# Tuning a nanobody against the Teetrevirus HNS binding protein

A tyrosine sits on a helix of the HNS binding protein from Teetrevirus, our target, offering its ring to the starting nanobody (VHH). The site around it is mostly helical, with oily side chains alongside several glutamates.

Target sequence: MGMNKQLKVTFNVTATMSDEQEAEFVQTLKEMAKNPKRGPYFDNILVAALTNGPEGAFEQMLKQGLREFVKEELGKECARSVDEFILKVAPAKVEVIR

Starting binder: QVQLVESGGGSVQAGGSLRLSCAASGNTSSIKILGWFRQAPGKEREGVAALETGDGRTYYADSVKGRFTVSLDNAKNTVYLQMNSLKPEDTALYYCAAGVLFFAPSFSSEKGYNYWGQGTQVTVSA

Computed backbone of the complex, before any changes:
Amino acid sequence: MGMNKQLKVTFNVTATMSDEQEAEFVQTLKEMAKNPKRGPYFDNILVAALTNGPEGAFEQMLKQGLREFVKEELGKECARSVDEFILKVAPAKVEVIR
Amino acid sequence: QVQLVESGGGSVQAGGSLRLSCAASGNTSSIKILGWFRQAPGKEREGVAALETGDGRTYYADSVKGRFTVSLDNAKNTVYLQMNSLKPEDTALYYCAAGVLFFAPSFSSEKGYNYWGQGTQVTVSA
Repeated sequence: MGMNKQLKVTFNVTATMSDEQEAEFVQTLKEMAKNPKRGPYFDNILVAALTNGPEGAFEQMLKQGLREFVKEELGKECARSVDEFILKVAPAKVEVIR
Repeated sequence: QVQLVESGGGSVQAGGSLRLSCAASGNTSSIKILGWFRQAPGKEREGVAALETGDGRTYYADSVKGRFTVSLDNAKNTVYLQMNSLKPEDTALYYCAAGVLFFAPSFSSEKGYNYWGQGTQVTVSA
């Protein structure tokens, strides 16, 4: 016997690049496109750049980064505390607000 | 492109200290985070410490907090890992890594690091 509850947490995030930060971001994308060891994490960002330009790459980077942050930081912190109950974190759903 | 070369590894008795160095060359202005990872025999590689180049914020694994210090010398493009109060469980091959992503995963996730050094061995004897 015991209790099992599922919760949904929703909050908004705002991210902004200055013109200078965008120029640096675009240069970083170009440099990483030449890196044969860049891996699938960055590959997804580059595909978004090809599909939707720098804004698309920025959106993809934020979505991947937030999902990974929830998994690696919140998920691990929740998993450490098992004395009183078990708390697990599902993969985060991240949507762009249009 | 960025190249990373580690040095400073070696053998030391428990309780001792070592300082690792990682010299960065190439397009070092693109680096947003510098990290140290380690891999002990038979274990997965794990994040140890990291430093963000923009604001100098540092991160440490719980197992090394208070004993290890990461720092950066911008003039030399060199990141350091000062390791004090070393324990046998600190024995590992230590890697320097650099990331260029603005919004990377956690400091300990290998996914956020695009360039890696060859590693330098640290051995701590009882």

All structures here are models, and every effect on binding is computed, not measured. Residues are numbered sequentially along each chain, not by an antibody scheme.

The binder initially engages mainly through CDR3. Its V100, L101, F102 and F103 meet largely nonpolar surface, while its P105 and K111 join L101 around that tyrosine, target Y41. Salt bridges link binder K32 to target E24 and binder K111 to target E68. Each mutant is built from, and compared with, the best design so far, called the parent sequence. All changes are in the binder.

## 1. S106D

S106D is predicted to leave the nanobody a weaker binder. The CDR3 serine lies against target E72 and E73 and hydrogen-bonds to E73, whereas the mutant cannot be placed reliably on the target. Aspartate brings a negative charge next to these glutamates, so repulsion is a likely cause. S106 stays.

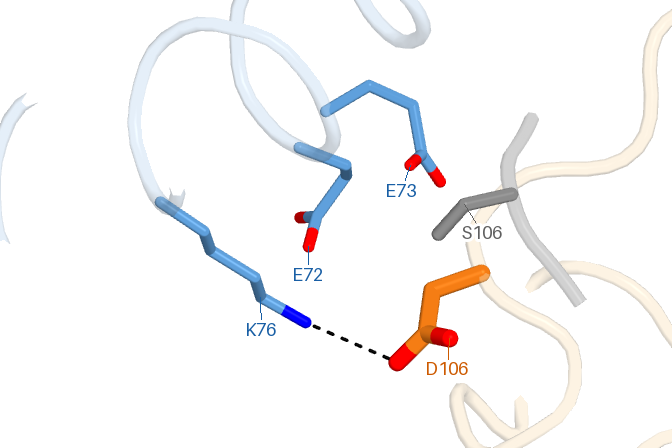
S106D near target E72, E73 and K76, with the old side chain in gray, the new one in orange and target residues in blue. Dashes in these pictures mark polar contacts in a single prediction; some don't hold up in repeat predictions, and the text doesn't count them.

## 2. F107W

Against the target, the F107W mutant performs better than the parent sequence in the calculation. Neither ring at this CDR3 position touches the target consistently, so contacts do not explain the gain. The larger tryptophan might help support the loop's shape. W107 is carried forward.

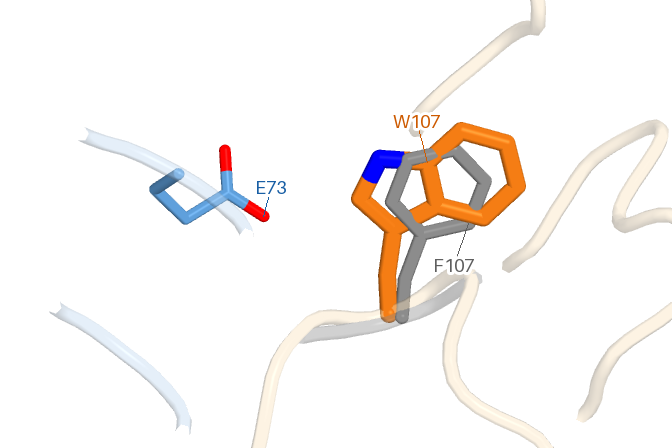
F107W, shown with target E73.

## 3. Y115V

The modelled interaction between the target and the Y115V mutant is essentially unaffected. In the parent sequence this CDR3 tyrosine rests on target M32, while valine only grazes target N35.

Elsewhere, binder L101 picks up target M32 and I45, and binder Q1 trades a hydrogen bond to the target E31 backbone for contact with N35. Binder F102 loses target E24, and binder S106 loses its hydrogen bond to target E73. Gains and losses may cancel. The change is not kept.

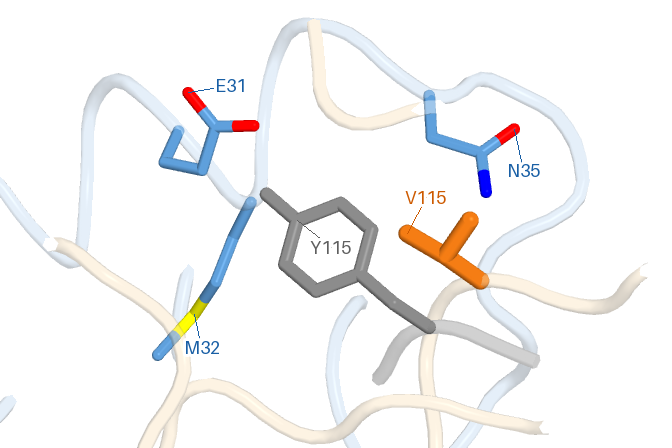
Y115V beside target E31, M32 and N35.

## 4. F102M, P105N and K111M

Bearing F102M, P105N and K111M, the binder is predicted to bind far less strongly. All three lie in CDR3. F102 covers target M17, Q21, E24, F25 and M61, P105 sits against target Y41 and E68, and K111 touches Y41 while pairing with E68.

The mutant has no dependable bound arrangement. It gives up an aromatic ring, a backbone constraint and a salt bridge at once, so no single change can be blamed. None is retained.

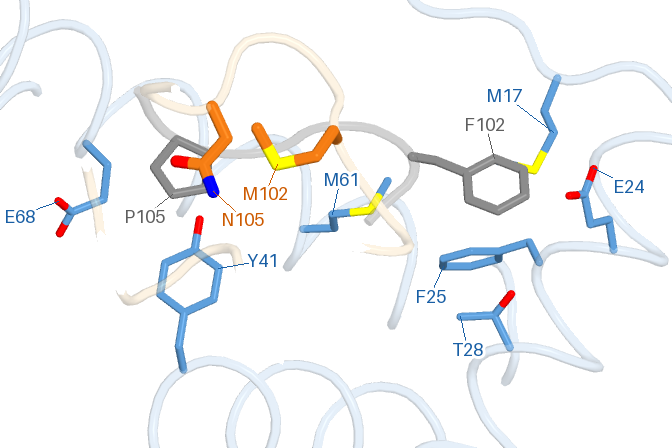
F102M and P105N, with the mutant laid onto the parent sequence's pose, among target M17, F25, Y41, M61 and E68.

## 5. S30L

S30L makes the nanobody a stronger binder in the model. The CDR1 serine has no lasting contact with the target, but leucine reaches target E31. Glutamate has a nonpolar stem beneath its charged tip, and covering that stem plausibly helps.

Binder Q1 also gains target K34, and binder Y115 gains target N35. The hydrogen bond from binder S106 to target E73 goes, as does the contact of binder N114 with target M32. L30 joins the parent sequence.

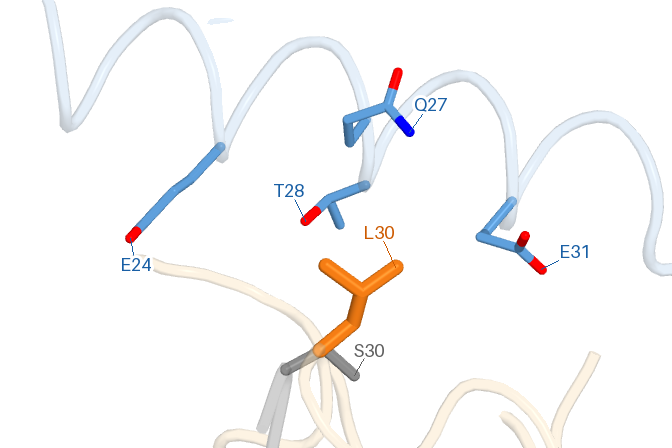
S30L facing target E24, Q27, T28 and E31.

## 6. V100L, F102P and Y115N

The mutant combining V100L, F102P and Y115N is predicted to outperform the parent sequence. Within CDR3, V100 lies on target T28 and M32, whereas leucine meets target E31. Proline at 102 keeps the phenylalanine's contacts with target F25 and M61 but gives up M17. Asparagine at 115 only brushes target N35, where tyrosine sat closely. Binder V2 also gains a backbone hydrogen bond to target E31.

Proline may stiffen the loop while still supplying a nonpolar surface, but the credit belongs to the set. All three changes are carried forward.

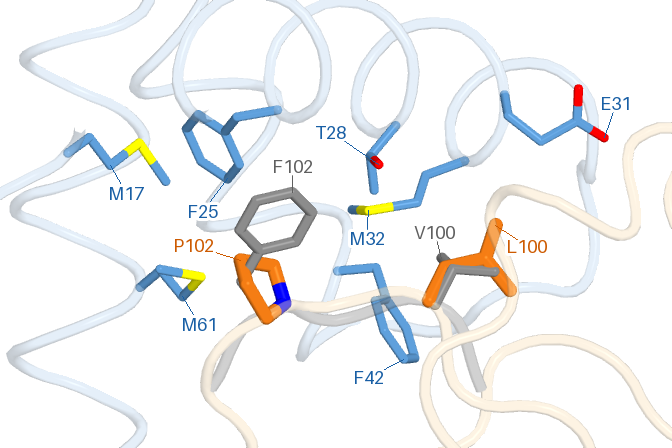
F102P and V100L among target F25, T28, E31, M32 and M61.

## 7. L101G

The computed interaction suffers severely with L101G. This CDR3 leucine nestles among target M32, Y41, F42, I45 and M61, a hydrophobic pocket well suited to a branched, oily side chain. With glycine, the model finds no trustworthy placement for the binder. Emptying the pocket and loosening the backbone probably both contribute. L101 stays.

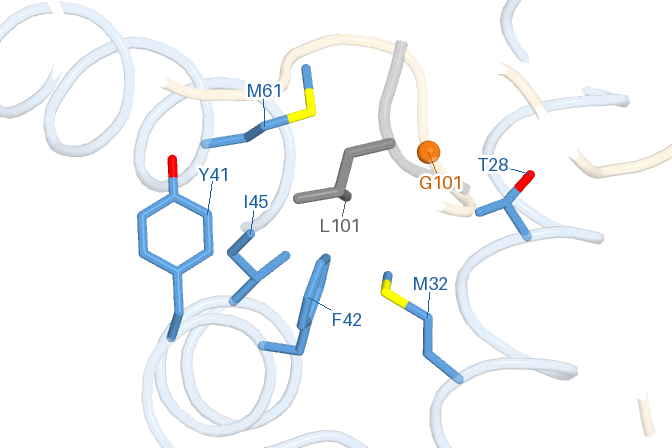
L101G surrounded by target M32, Y41, F42, I45 and M61.

## 8. K111N

With K111N, the binder's predicted strength is about unchanged. The CDR3 lysine touches target Y41 and forms a salt bridge with E68, but it also lies near the positive charge of target K71. Asparagine keeps only the Y41 contact, and binder N114 regains target M32. Losing an attraction and a repulsion together may explain why the salt bridge seems dispensable. The parent sequence keeps K111.

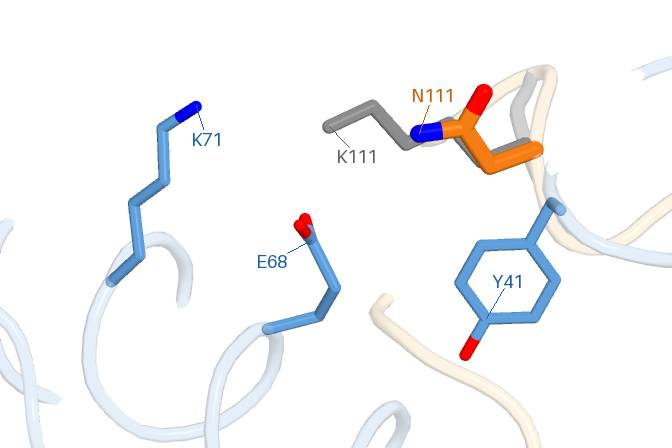
K111N near target Y41, E68 and K71.

## 9. K32N

K32N leaves an about equally good binder, by prediction. The CDR1 lysine forms a salt bridge with target E24, and asparagine makes no persistent contact in its place. The pair seems to contribute little, as is common when water competes for both charges. K32 remains.

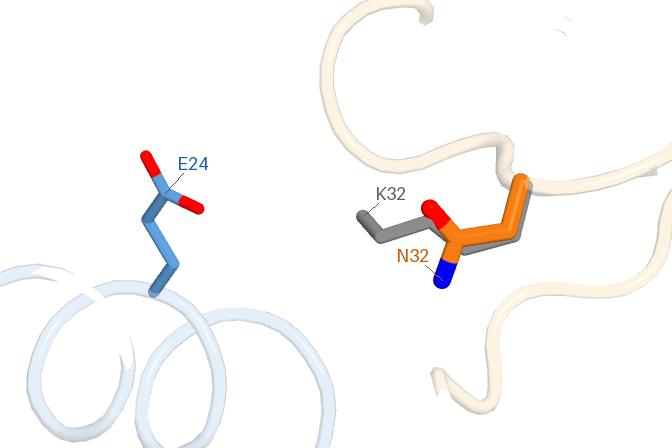
K32N opposite target E24.

## 10. N114M

In the model, the N114M mutant performs on par with the parent sequence. The CDR3 asparagine touches target F42 and makes a backbone hydrogen bond to target N35. Methionine spreads across target M32, N35, R38 and F42, but the hydrogen bond is gone. Broader packing may simply offset that loss, and the change is not adopted.

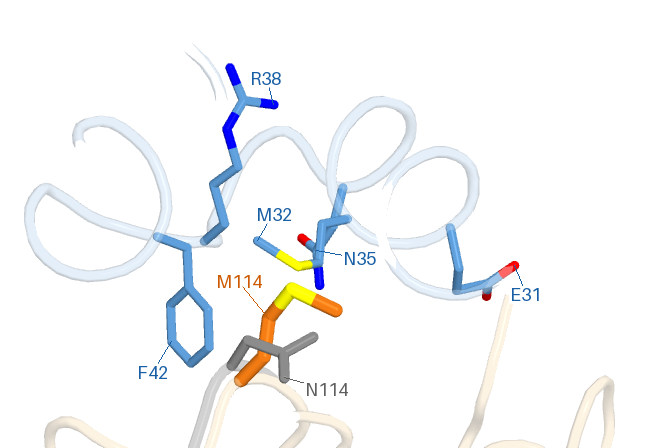
N114M beside target M32, N35, R38 and F42.

## 11. F103K

With F103K, the predicted interaction suffers greatly. The CDR3 phenylalanine lies over target M61, L62, G65 and L66, where the glycine's lack of a side chain leaves room for a ring against the helix. Lysine holds none of these contacts, although binder P105 now touches target G65. A charged side chain is probably a poor match for this oily patch. F103 stays.

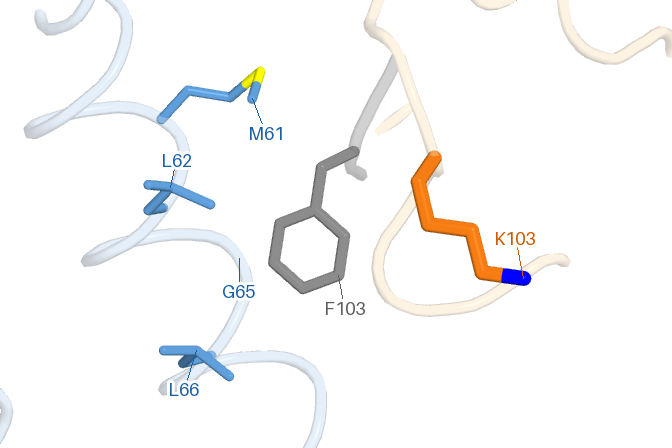
F103K over target M61, L62, G65 and L66.

## 12. P102M, F103Y and S108W

Carrying P102M, F103Y and S108W in CDR3, the binder is expected to bind much less strongly. Methionine at 102 loses the proline's hold on target F25 and M61. Tyrosine at 103 keeps target M61, L62 and G65 but loses L66. Tryptophan at 108 leans on target E72 and E73, where serine only skimmed target K76.

New contact with the acidic edge apparently cannot make up for a poorer hydrophobic fit, though the individual effects are not separable. All three changes are dropped.

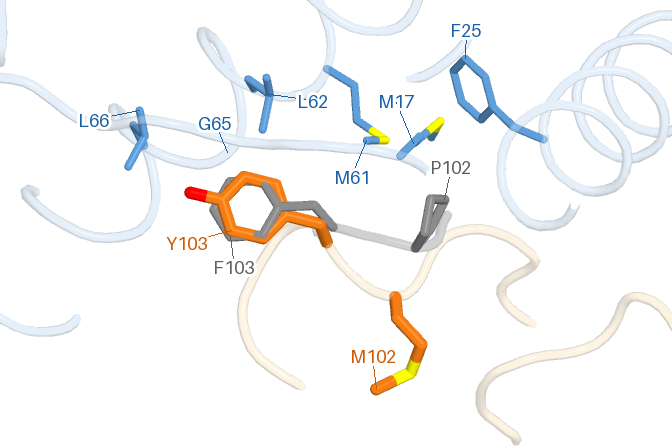
F103Y and P102M near target F25, M61, L62, G65 and L66.

## 13. L100Y

L100Y yields a weaker binder in the calculation. Leucine at this CDR3 position rests against target E31, and tyrosine touches both E31 and M32. The contacts alone do not account for the decline. A rigid ring with a polar tip may fit this stretch of helix less comfortably than leucine does. L100 is retained.

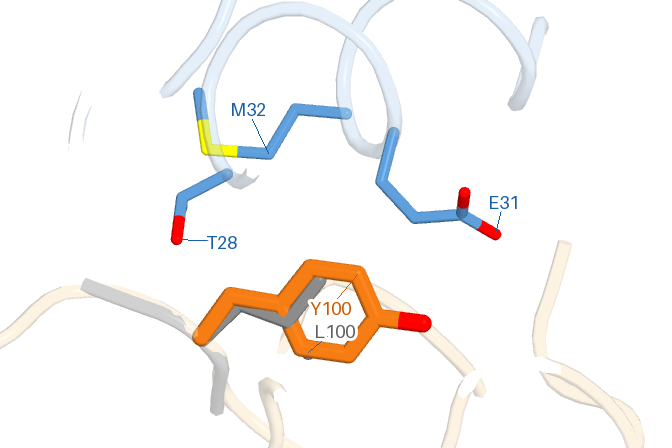
L100Y against target T28, E31 and M32.

## 14. K32N, L100I and K111P

The mutant with K32N, L100I and K111P is predicted to perform far worse than the parent sequence. Before the changes, binder K32 pairs with target E24, binder L100 touches target E31, and binder K111 meets target Y41 and E68. Afterwards, the binder's position on the target is too uncertain to read contacts from.

K32N alone and K111N alone were both tolerated, so losing either salt bridge is an unlikely sole cause. Proline at 111 or the β-branched isoleucine at 100 may distort CDR3, but neither is tested alone. The set is discarded.

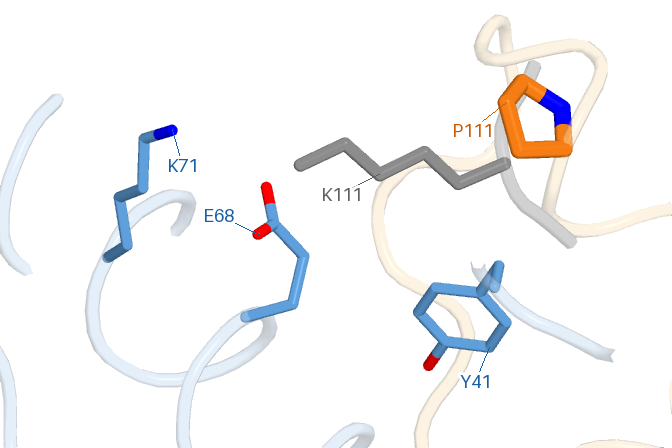
K111P near target Y41, E68 and K71.

## 15. G54K

The modelled interaction benefits from G54K. Neither glycine nor lysine at this CDR2 position makes a stable contact with the target, so the contacts offer no explanation. Long-range attraction to the site's glutamates and a change in loop shape are both possibilities. K54 is carried forward.

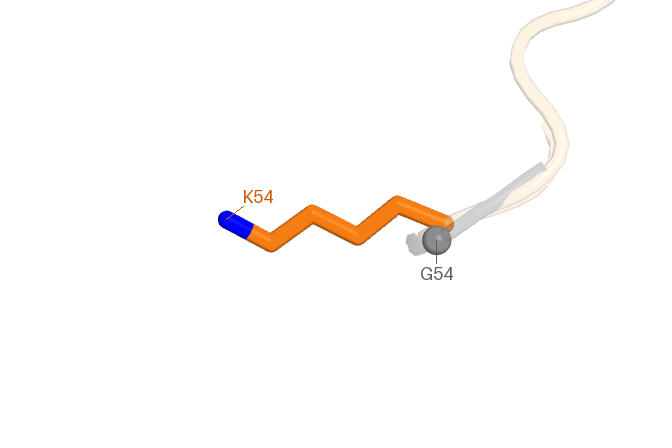
G54K, with no target residue close enough to be drawn.

## 16. G99I

Bearing G99I, the binder engages the target with much the same predicted strength. Position 99, at the start of CDR3, has no regular contact with the target as either glycine or isoleucine. The extra bulk seems to be accommodated without adding to the interface. G99 stays.

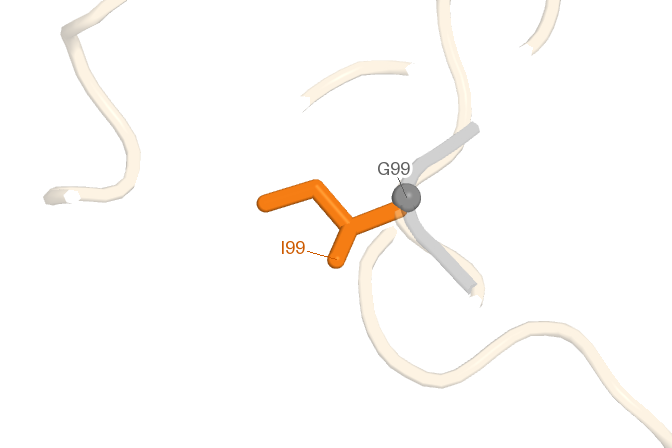
G99I, with no target residue within drawing range.

## 17. Y113M

Y113M is predicted to leave the nanobody about as good a binder as before. The CDR3 tyrosine makes only glancing contact with target F42, and methionine is similarly loose against target R38 and F42. Both probably sit too far out on the rim to matter much. Y113 is kept.

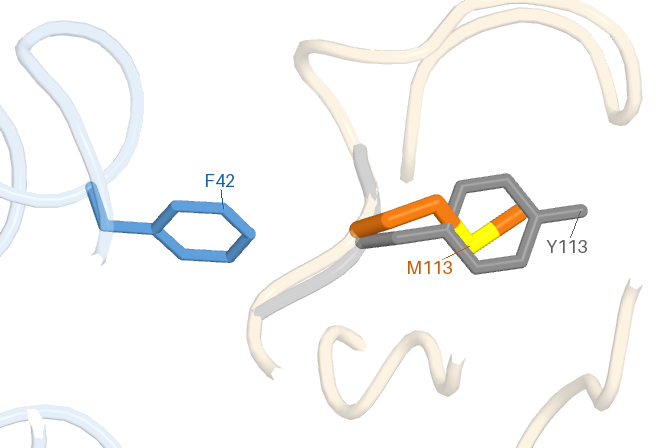
Y113M near target F42.

## 18. N114W

Against the target, the N114W mutant performs far worse than the parent sequence in the model. Tryptophan keeps the asparagine's contacts with target M32 and F42 and its backbone hydrogen bond to N35, and it also reaches target E31. However, binder V2 and N27 no longer lie against E31, and N27 loses its hydrogen bond to it.

Since flexible methionine was tolerated here, the likely problem is the broad, rigid ring displacing other binder residues from target E31. N114 stays.

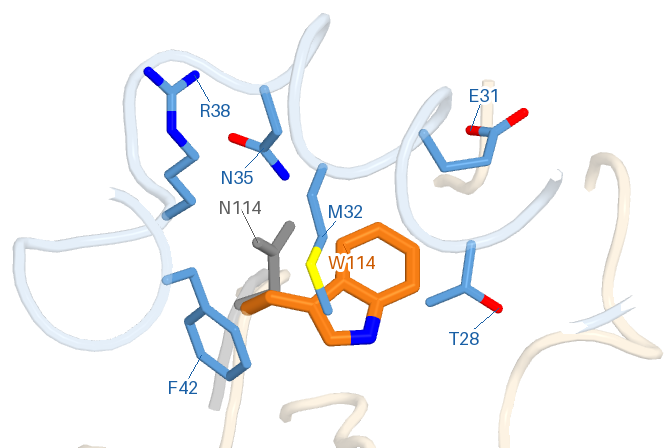
N114W among target E31, M32, N35 and F42.

## The resulting design

The best design is the one from mutant 15, carrying S30L, G54K, V100L, F102P, F107W and Y115N. It is predicted to bind far better than the starting nanobody, and its interface is modelled with confidence.

Final binder: QVQLVESGGGSVQAGGSLRLSCAASGNTSLIKILGWFRQAPGKEREGVAALETKDGRTYYADSVKGRFTVSLDNAKNTVYLQMNSLKPEDTALYYCAAGLLPFAPSWSSEKGYNNWGQGTQVTVSA

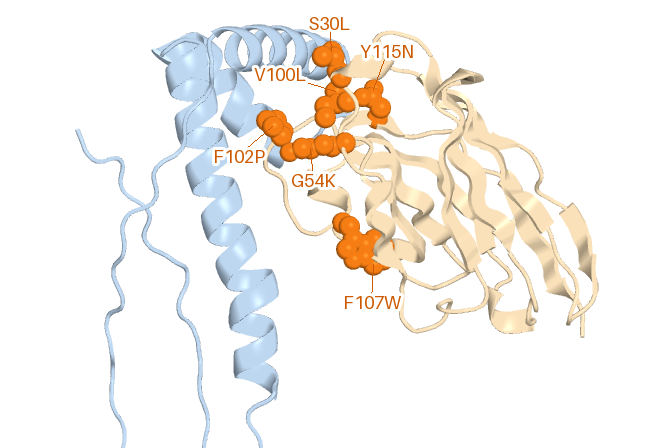
The whole final complex, with the target in pale blue, the binder in pale orange and side chains that differ from the start as orange spheres.

## What this target wants

The predictions favor a hydrophobic CDR3 core. Binder L101 fills the pocket formed by target M32, Y41, F42, I45 and M61, while binder F103 covers target M61, L62, G65 and L66. These positions appear to need a substantial aliphatic side chain and a nonpolar ring, respectively. Between them, phenylalanine or proline at 102 can meet target F25 and M61. Methionine there appears only in poorly performing combinations.

Target E31 is a second focus, met by binder V2, N27, L30 and L100. The predictions favor leucine over serine at 30 and over tyrosine at 100, and asparagine or methionine over tryptophan at 114. They also favor binder W107 and K54, although neither has a direct contact to explain it. The salt bridges from binder K32 and K111 each look expendable.

The changes to avoid, on these predictions, are those that empty the pocket at 101, put a charge at 103, place an acid at 106 beside target E72 and E73, or crowd target E31 with bulky rings. Touching more of the target does not by itself improve predicted binding.